Designing a nanobody against a bacterial DksA/TraR zinc finger protein

The target, a bacterial zinc finger DksA/TraR C4-type domain-containing protein: MAAMDKNKLVHFTKKLLTEYERVQKELGYLQTDIAELEGTSLVTEYEEKSSIEEQKDYILNFLTHDAAELKEIQLALQKTLDGTYGICERCGQTIEEDRLEAVPTGRYCKKCEEELEKEQR

The starting binder, a 121-residue nanobody: EVQLVESGGGLVQPGGSLRLSCAASGSSFRVVVMAWYRQAPGKGRELVAGILPADIITYADSVKGRFTISRDNAKNTLYLQMNSLRPEDTAVYYCAFLFLDEEDDDVDWYWGQGTLVTVSS

The two are predicted to dock like this:
């Protein structure tokens, strides 16, 4: 049960694939950076080790964010295959195209997003 | 022009096995998604299994554990190994490839003509 026509679905599939490749590349760079810091930690003085641990924590936070983003993109791509891409998970209505254009992994329409925000206040 | 040709369908008893093949021929395009769909009489076409970027594989719940999707990039061939077949698996099975033309920024789905699988005593 597709929420949008074929051409629009292809457009968003391409956006998702492009974003997947970008985030995957960034994750690879971060993994290399953390490995280099661990090597430096083995040979440094006490004070420098504290600074290295702060840098490692910073990088690990970005790794966690990128891993979560890849998962969201993967789930959105699966929806393009099974015909549910662009359907609001809360109300079942079509998500606005301008929202999907801004955030291709979006799960909710504008109305439901506003309702969820009010519920968290 | 890309052509997709399915083969391997036929009549099989419940509990039996079949292996479907889908051979792609034509110009060199970048294939980014490969999938099997099926359509039973009187029903809509549904996803059976797909291969996403980074070789991430997805299956419909109804076939998990019984069907295996795979590919041979050297032969441009997609496979579906179907084990423990049930009468409800009776359908026309279609392969579908999503091609990305990087020069035109075009993306399009290509479909085969289908191969019939009948599971009956």
């Amino acid at each position: 049960m597709a929420a949008m026509d074929k051409n629009k679905l292809v457009h968003f599939t391409k956006k998702l694939l492009t974003e997947y490749e970008r985030v995957q590349k960034e994750l690879g760079y971060l993994q290399t950076d953390i490995a280099e810091l661990e090597g430096t930690s083995l040979v440094t003085e006490y004070e420098e080790k504290s600074s290295i641990e702060e840098q490692k924590d910073y990088i690990l936070n970005f790794l966690t964010h990128d891993a979560a983003e890849l998962k969201e993109i993967q789930l959105a791509l699966q929806k393009t295959l099974d015909g549910t891409y662009g359907i609001c998970e809360r109300c079942g209505q079509t998500i606005e195209e301008d929202r999907l254009e801004a955030v291709p992994t979006g799960r909710y329409c504008k109305k439901c997003e506003e309702e969820l925000e009010k519920e968290q206040r | 022009e890309v052509q997709l040709v399915e083969s391997g369908g036929g009549l099989v008893q419940p509990g039996g096995s079949l292996r479907l093949s889908c051979a792609a021929s034509g110009s060199s395009f970048r294939v980014v998604v490969m999938a099997w769909y099926r359509q039973a009489p009187g029903k809509g076409r549904e996803l059976v299994a797909g291969i996403l970027p980074a070789d991430i594989i997805t299956y419909a719940d109804s076939v998990k554990g019984r069907f295996t999707i795979s590919r041979d990039n050297a032969k441009n061939t997609l496979y579906l190994q179907m084990n423990s077949l049930r009468p409800e698996d009776t359908a026309v099975y279609y392969c579908a490839f999503l091609f990305l033309d990087e020069e035109d920024d075009d993306v399009d789905w290509y479909w085969g003509q289908g191969t019939l699988v009948t599971v009956s005593s």

The site is a helical surface. At the start, binder V32, P53, L100 and V107 cover a stretch formed by target V10, K14 and L17, while binder V33, Y37, L47 and L52 gather around target L81. Binder I56 and T58 meet target Q74 and Q78, and binder R30 and D108 form salt bridges with target E21 and K6, respectively.

Binding has not been measured, and every structure and outcome here is a computed prediction. Numbering is sequential along each chain, not by an antibody scheme. All swaps are in the binder, and each variant is built on and compared with the parent, the best design so far.

1. How should D105V/V107F rank against the parent in predicted binding? Result: Below it, so the starting design stays. In the parent's CDR3 loop, D105 grazes target K14 and V107 rests against target V10 and K14. The variant cannot be placed reliably on the target, so its contacts offer no explanation.

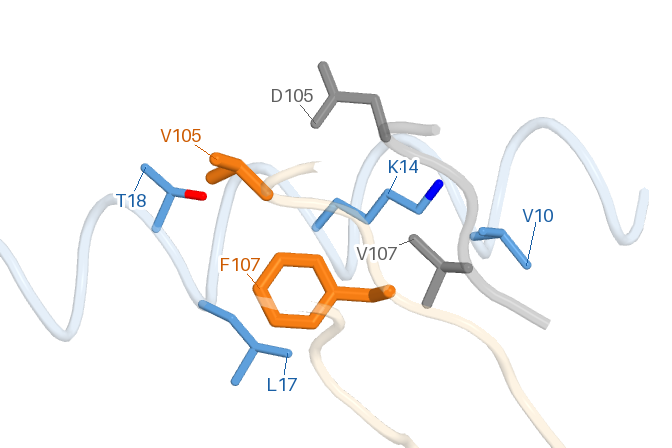
D105V/V107F near target V10, K14, L17 and T18, with old side chains gray, new ones orange and target residues blue. The close-ups each come from a single predicted structure, whose polar contacts are dashed; the text follows the consensus of the predictions, so the two can differ.

2. Is it correct to say that I56R outperforms the parent in predicted binding? Result: Yes, and it becomes the parent. This CDR2 position lies against target Q74 before and after, while binder P53 gains a backbone hydrogen bond to target Q74 and contact with target L77. Arginine's long, polar-tipped side chain may suit the glutamine better and help the loop settle.

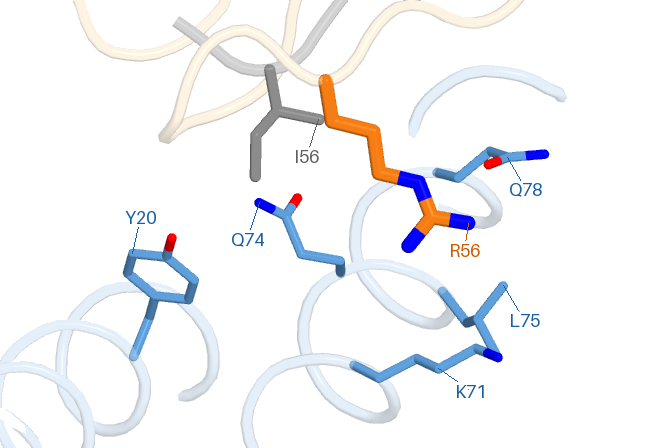
I56R with target Y20, K71, Q74, L75 and Q78.

3. What does V31P/L100F/W109Y do to predicted affinity? Result: Raises it, and all three swaps carry forward. In CDR3, L100 only brushes target E21, whereas F100 lies on target L17 and T18, plausibly covering more nonpolar surface. Position 109 trades contact with target L81 for a hydrogen bond to target T13, and position 31 in CDR1 has no lasting contact either way. The gain comes despite target E21 losing its salt bridge to binder R30 and now sitting near acidic binder E102. No single swap can take the credit.

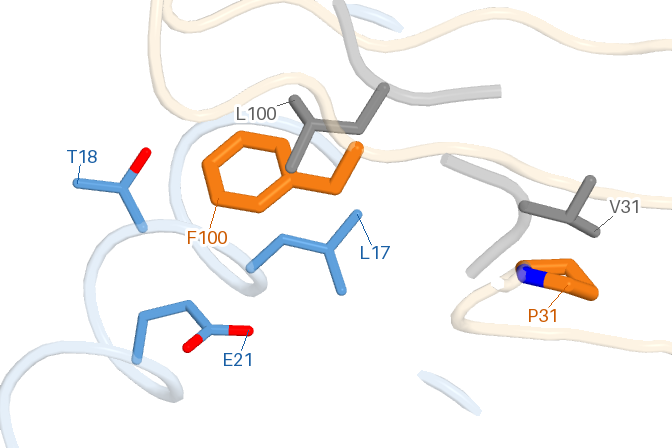
L100F and V31P with target L17, T18 and E21.

4. For V33Y/D105Q, which way does predicted binding move? Result: Downward. In CDR1, the larger Y33 reaches target Q78 as well as L81, while position 105 exchanges its hydrogen bond to target T18 for a backbone hydrogen bond with target K14. The binder shifts, its framework residues Y37 and L47 moving from target L81 toward Q78. Crowding by tyrosine or loss of the aspartate's bond could be responsible.

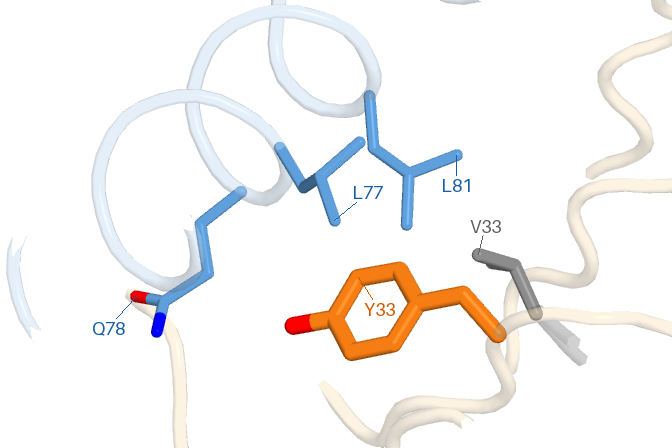
V33Y beside target L77, Q78 and L81.

5. Should A54L be expected to bind worse than the parent? Result: Yes, worse. A54 in CDR2 lightly touches target Y20 and Q74, and leucine presses against that tyrosine. The added contact does not explain the loss, though the loop may accommodate a small residue more easily.

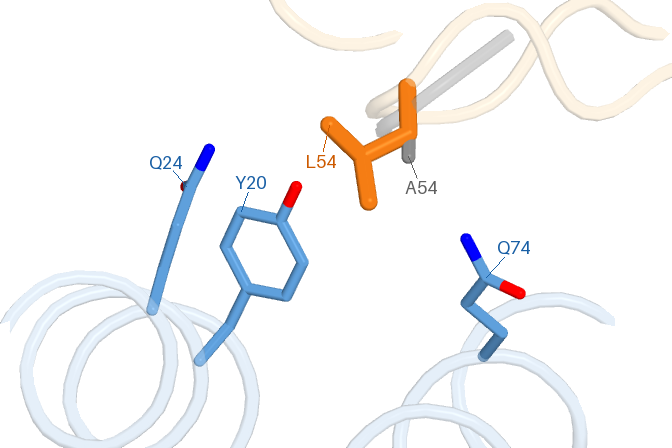
A54L beside target Y20, Q24 and Q74.

6. Where should V33I/A54L/E102P rank in predicted binding? Result: Level with the parent, which stays. I33 keeps the contact with target L81, L54 again meets target Y20, and P102 rests on target E21 without the glutamate's like charge. Since A54L alone is unfavorable, one or both of its companions probably compensate.

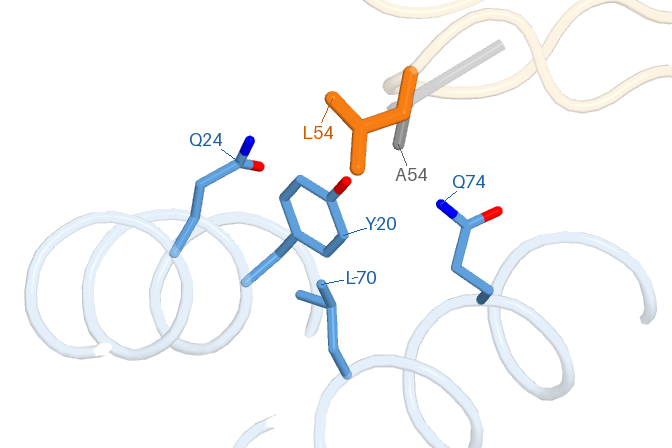
A54L among target Y20, Q24, L70 and Q74.

7. Is V32I/V107Q predicted to outperform the parent? Result: No, it underperforms. Position 32 in CDR1 stays on target L17, while position 107 goes from packing against target K14 to a backbone hydrogen bond with it. Valine may suit the lysine's hydrocarbon stem better than glutamine does, but the extra bulk at 32 could also matter.

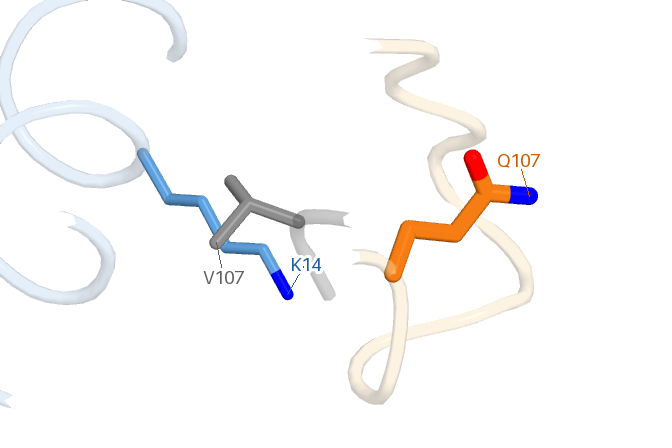
V107Q beside target K14, with the old binder laid onto the new pose.

8. What does D106E do to predicted affinity? Result: Nothing meaningful, so it is not kept. The longer CDR3 side chain turns a glancing contact with target K14 into a salt bridge, and binder D105 gains packing against target T18. The cost of ordering flexible, well-hydrated side chains may cancel the attraction.

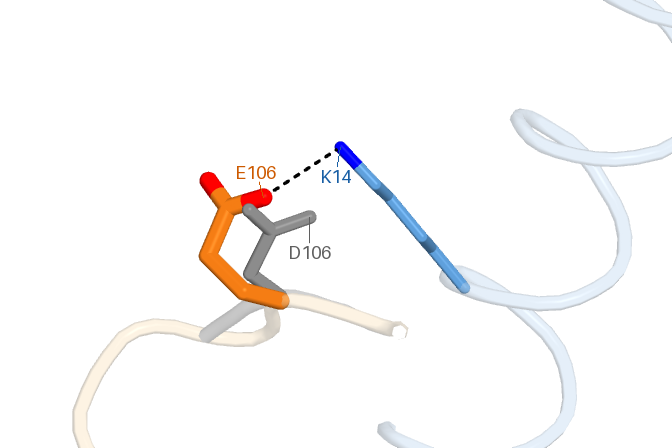
D106E beside target K14.

9. In which direction does A54Y move predicted binding? Result: Downward. Tyrosine lies against target Y20 and Q24, where alanine only skims target Y20 and Q74. As with leucine alone, more contact brings a poorer outcome, suggesting that bulk here carries a cost.

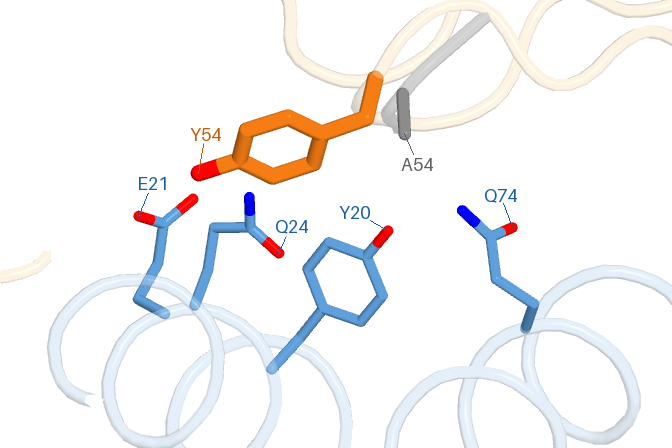
A54Y with target Y20, E21, Q24 and Q74.

10. Is Y109T expected to bind worse than the parent? Result: No, about the same, and Y109 stays. Threonine gives up the hydrogen bond to target T13 and contacts target L81. The binder shifts: its L47 leaves target L81 and D82, and its Y37 bonds to target D82 and the Q78 backbone instead of the L81 backbone. The new arrangement apparently serves as well as the old.

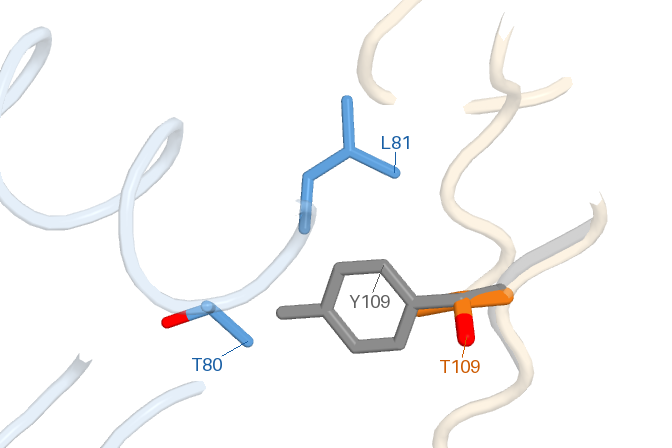
Y109T near target T80 and L81, with the old binder laid onto the new pose.

11. How should D108E rank against the parent in predicted binding? Result: Level with it, and the parent stays. Although D108 pairs with target K6 in the starting design, neither acid holds a stable target contact here, which probably explains the indifference.

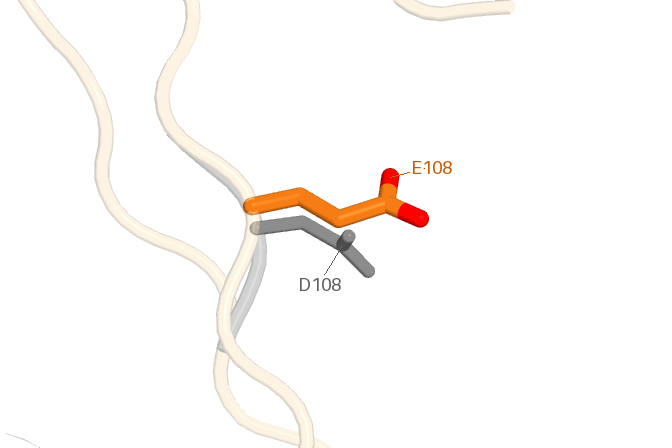
D108E, with no target residue close enough to draw.

12. Is it correct to expect P53T/R56L/F100W to outperform the parent? Result: No, its predicted binding is far worse. P53's contacts with target Y20 and L77 and its backbone hydrogen bond to target Q74 give way to threonine on target L17. L56 still meets target Q74 and adds Y20, but lacks arginine's contact with target L75 and hydrogen bond to target Q78. W100 sits on target K14 instead of L17 and T18. The binder shifts, and a new salt bridge from its D105 to target K14 does not rescue it. Several anchors seem disturbed at once, so blame cannot be divided.

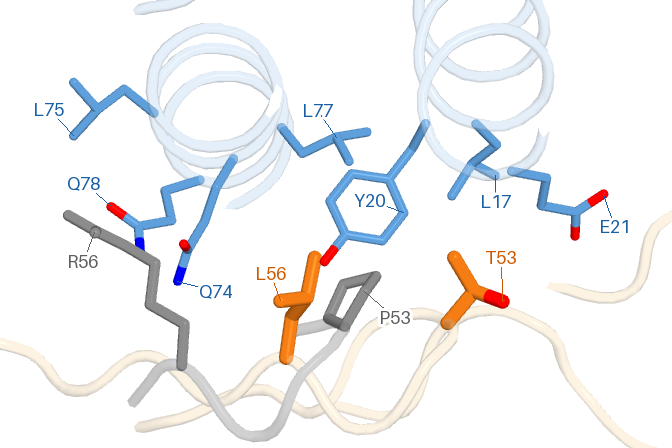
P53T and R56L with target L17, Y20, Q74, L75, L77 and Q78.

13. What does F100M/D105W do to predicted affinity? Result: Lowers it. Methionine keeps contact with target L17 but not T18, and tryptophan replaces the hydrogen bond to target T18 with packing against target T18 and E21. Losing the ring at 100, the bond at 105 or both seems to outweigh binder Y109 reaching target V10 and binder E102 leaving target E21.

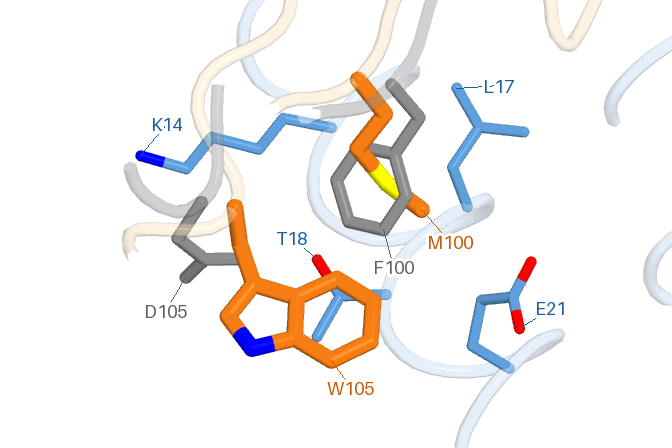
F100M/D105W with target K14, L17, T18 and E21.

14. For V33I/M34T, which way does predicted binding move? Result: Upward, and this variant becomes the parent. Isoleucine stays on target L81, where its extra carbon may improve the nonpolar fit, and binder D105 gains packing against target T18. Neighboring position 34 has no persistent target contact before or after, but could influence the shape of CDR1. Neither swap is tested alone.

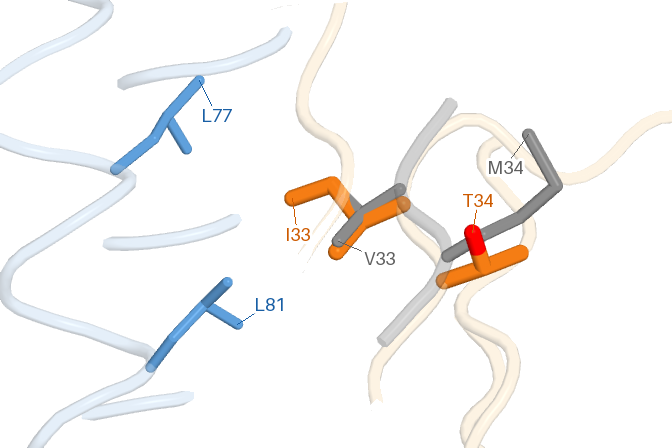
V33I/M34T near target L77 and L81.

15. Should E102H be expected to bind worse than the parent? Result: No, about the same, so E102 stays. Histidine keeps the contact with target E21 and replaces a like-charge pairing with a hydrogen bond. That looks favorable, yet the outcome suggests the repulsion costs little, perhaps because solvent screens it.

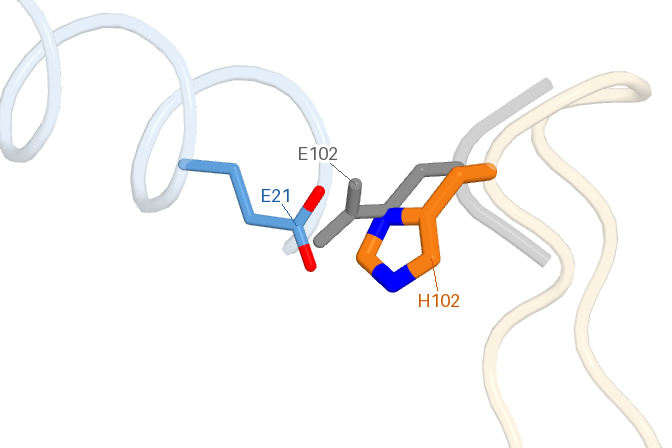
E102H beside target E21.

16. Where should V32E rank in predicted binding? Result: Level with the parent, which is retained. Valine's nonpolar contact with target L17 disappears, and glutamate sits near the similarly charged target E21. Both changes look unfavorable, so the contacts do not explain this tolerance.

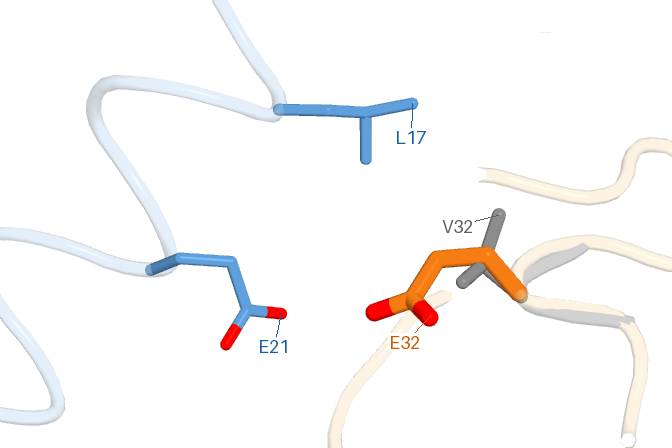
V32E near target L17 and E21.

17. Is L98S predicted to outperform the parent? Result: No, it fares far worse. L98 in CDR3 only grazes target T13 and L17, and serine makes no lasting contact. However, binder F100 also loses its packing on target L17, and binder D105 its packing on target T18. Leucine probably braces the loop in a way that small, polar serine cannot.

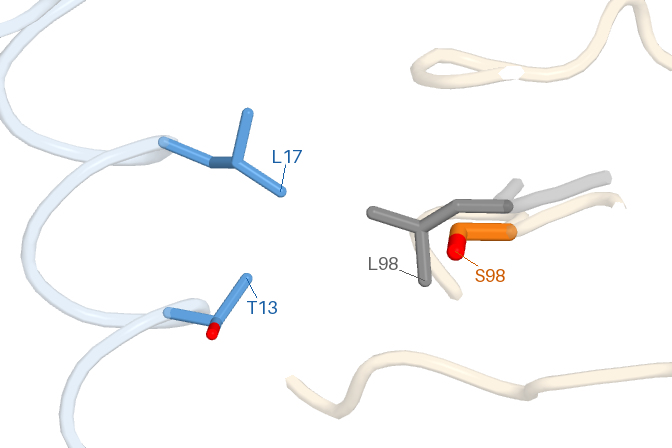
L98S near target T13 and L17.

The best design overall is variant 14, which carries V31P/V33I/M34T/I56R/L100F/W109Y. It is predicted to bind far better than the start, with moderate confidence in the modelled interface.

Its sequence: EVQLVESGGGLVQPGGSLRLSCAASGSSFRPVITAWYRQAPGKGRELVAGILPADRITYADSVKGRFTISRDNAKNTLYLQMNSLRPEDTAVYYCAFLFFDEEDDDVDYYWGQGTLVTVSS

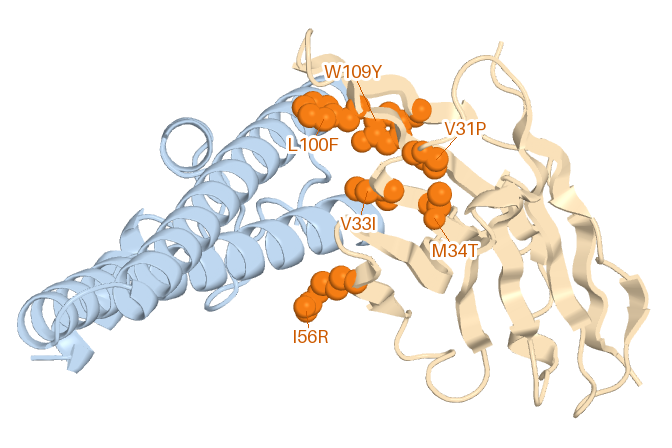
The final complex, with the target pale blue, the binder pale orange and side chains that differ from the start as orange spheres.

For this target, the predictions favor nonpolar cover over two patches, edged with hydrogen bonds. Around target L77 and L81, that means aliphatic binder I33, L47 and L52, with binder Y37 bonding to the target backbone. Beside them, binder P53, R56 and T58 engage target Q74 and Q78, and arginine at 56 is the only swap that helps when tested alone. Around target K14, L17 and T18, the favored binder set is aromatic F100, hydrogen-bonding D105, acidic D106 and compact, nonpolar V107, apparently supported by hydrophobic L98. The evidence for positions 33, 53, 100, 105 and 107 comes only from combined swaps.

The predictions argue against serine at binder position 98, bulky residues at 54, and replacing P53, R56 and F100 together. Every variant that replaces binder D105 or V107 also fares worse. Adding a salt bridge or removing a like-charge pair brings no clear predicted gain by itself, so preserving the loops' fit appears to matter more.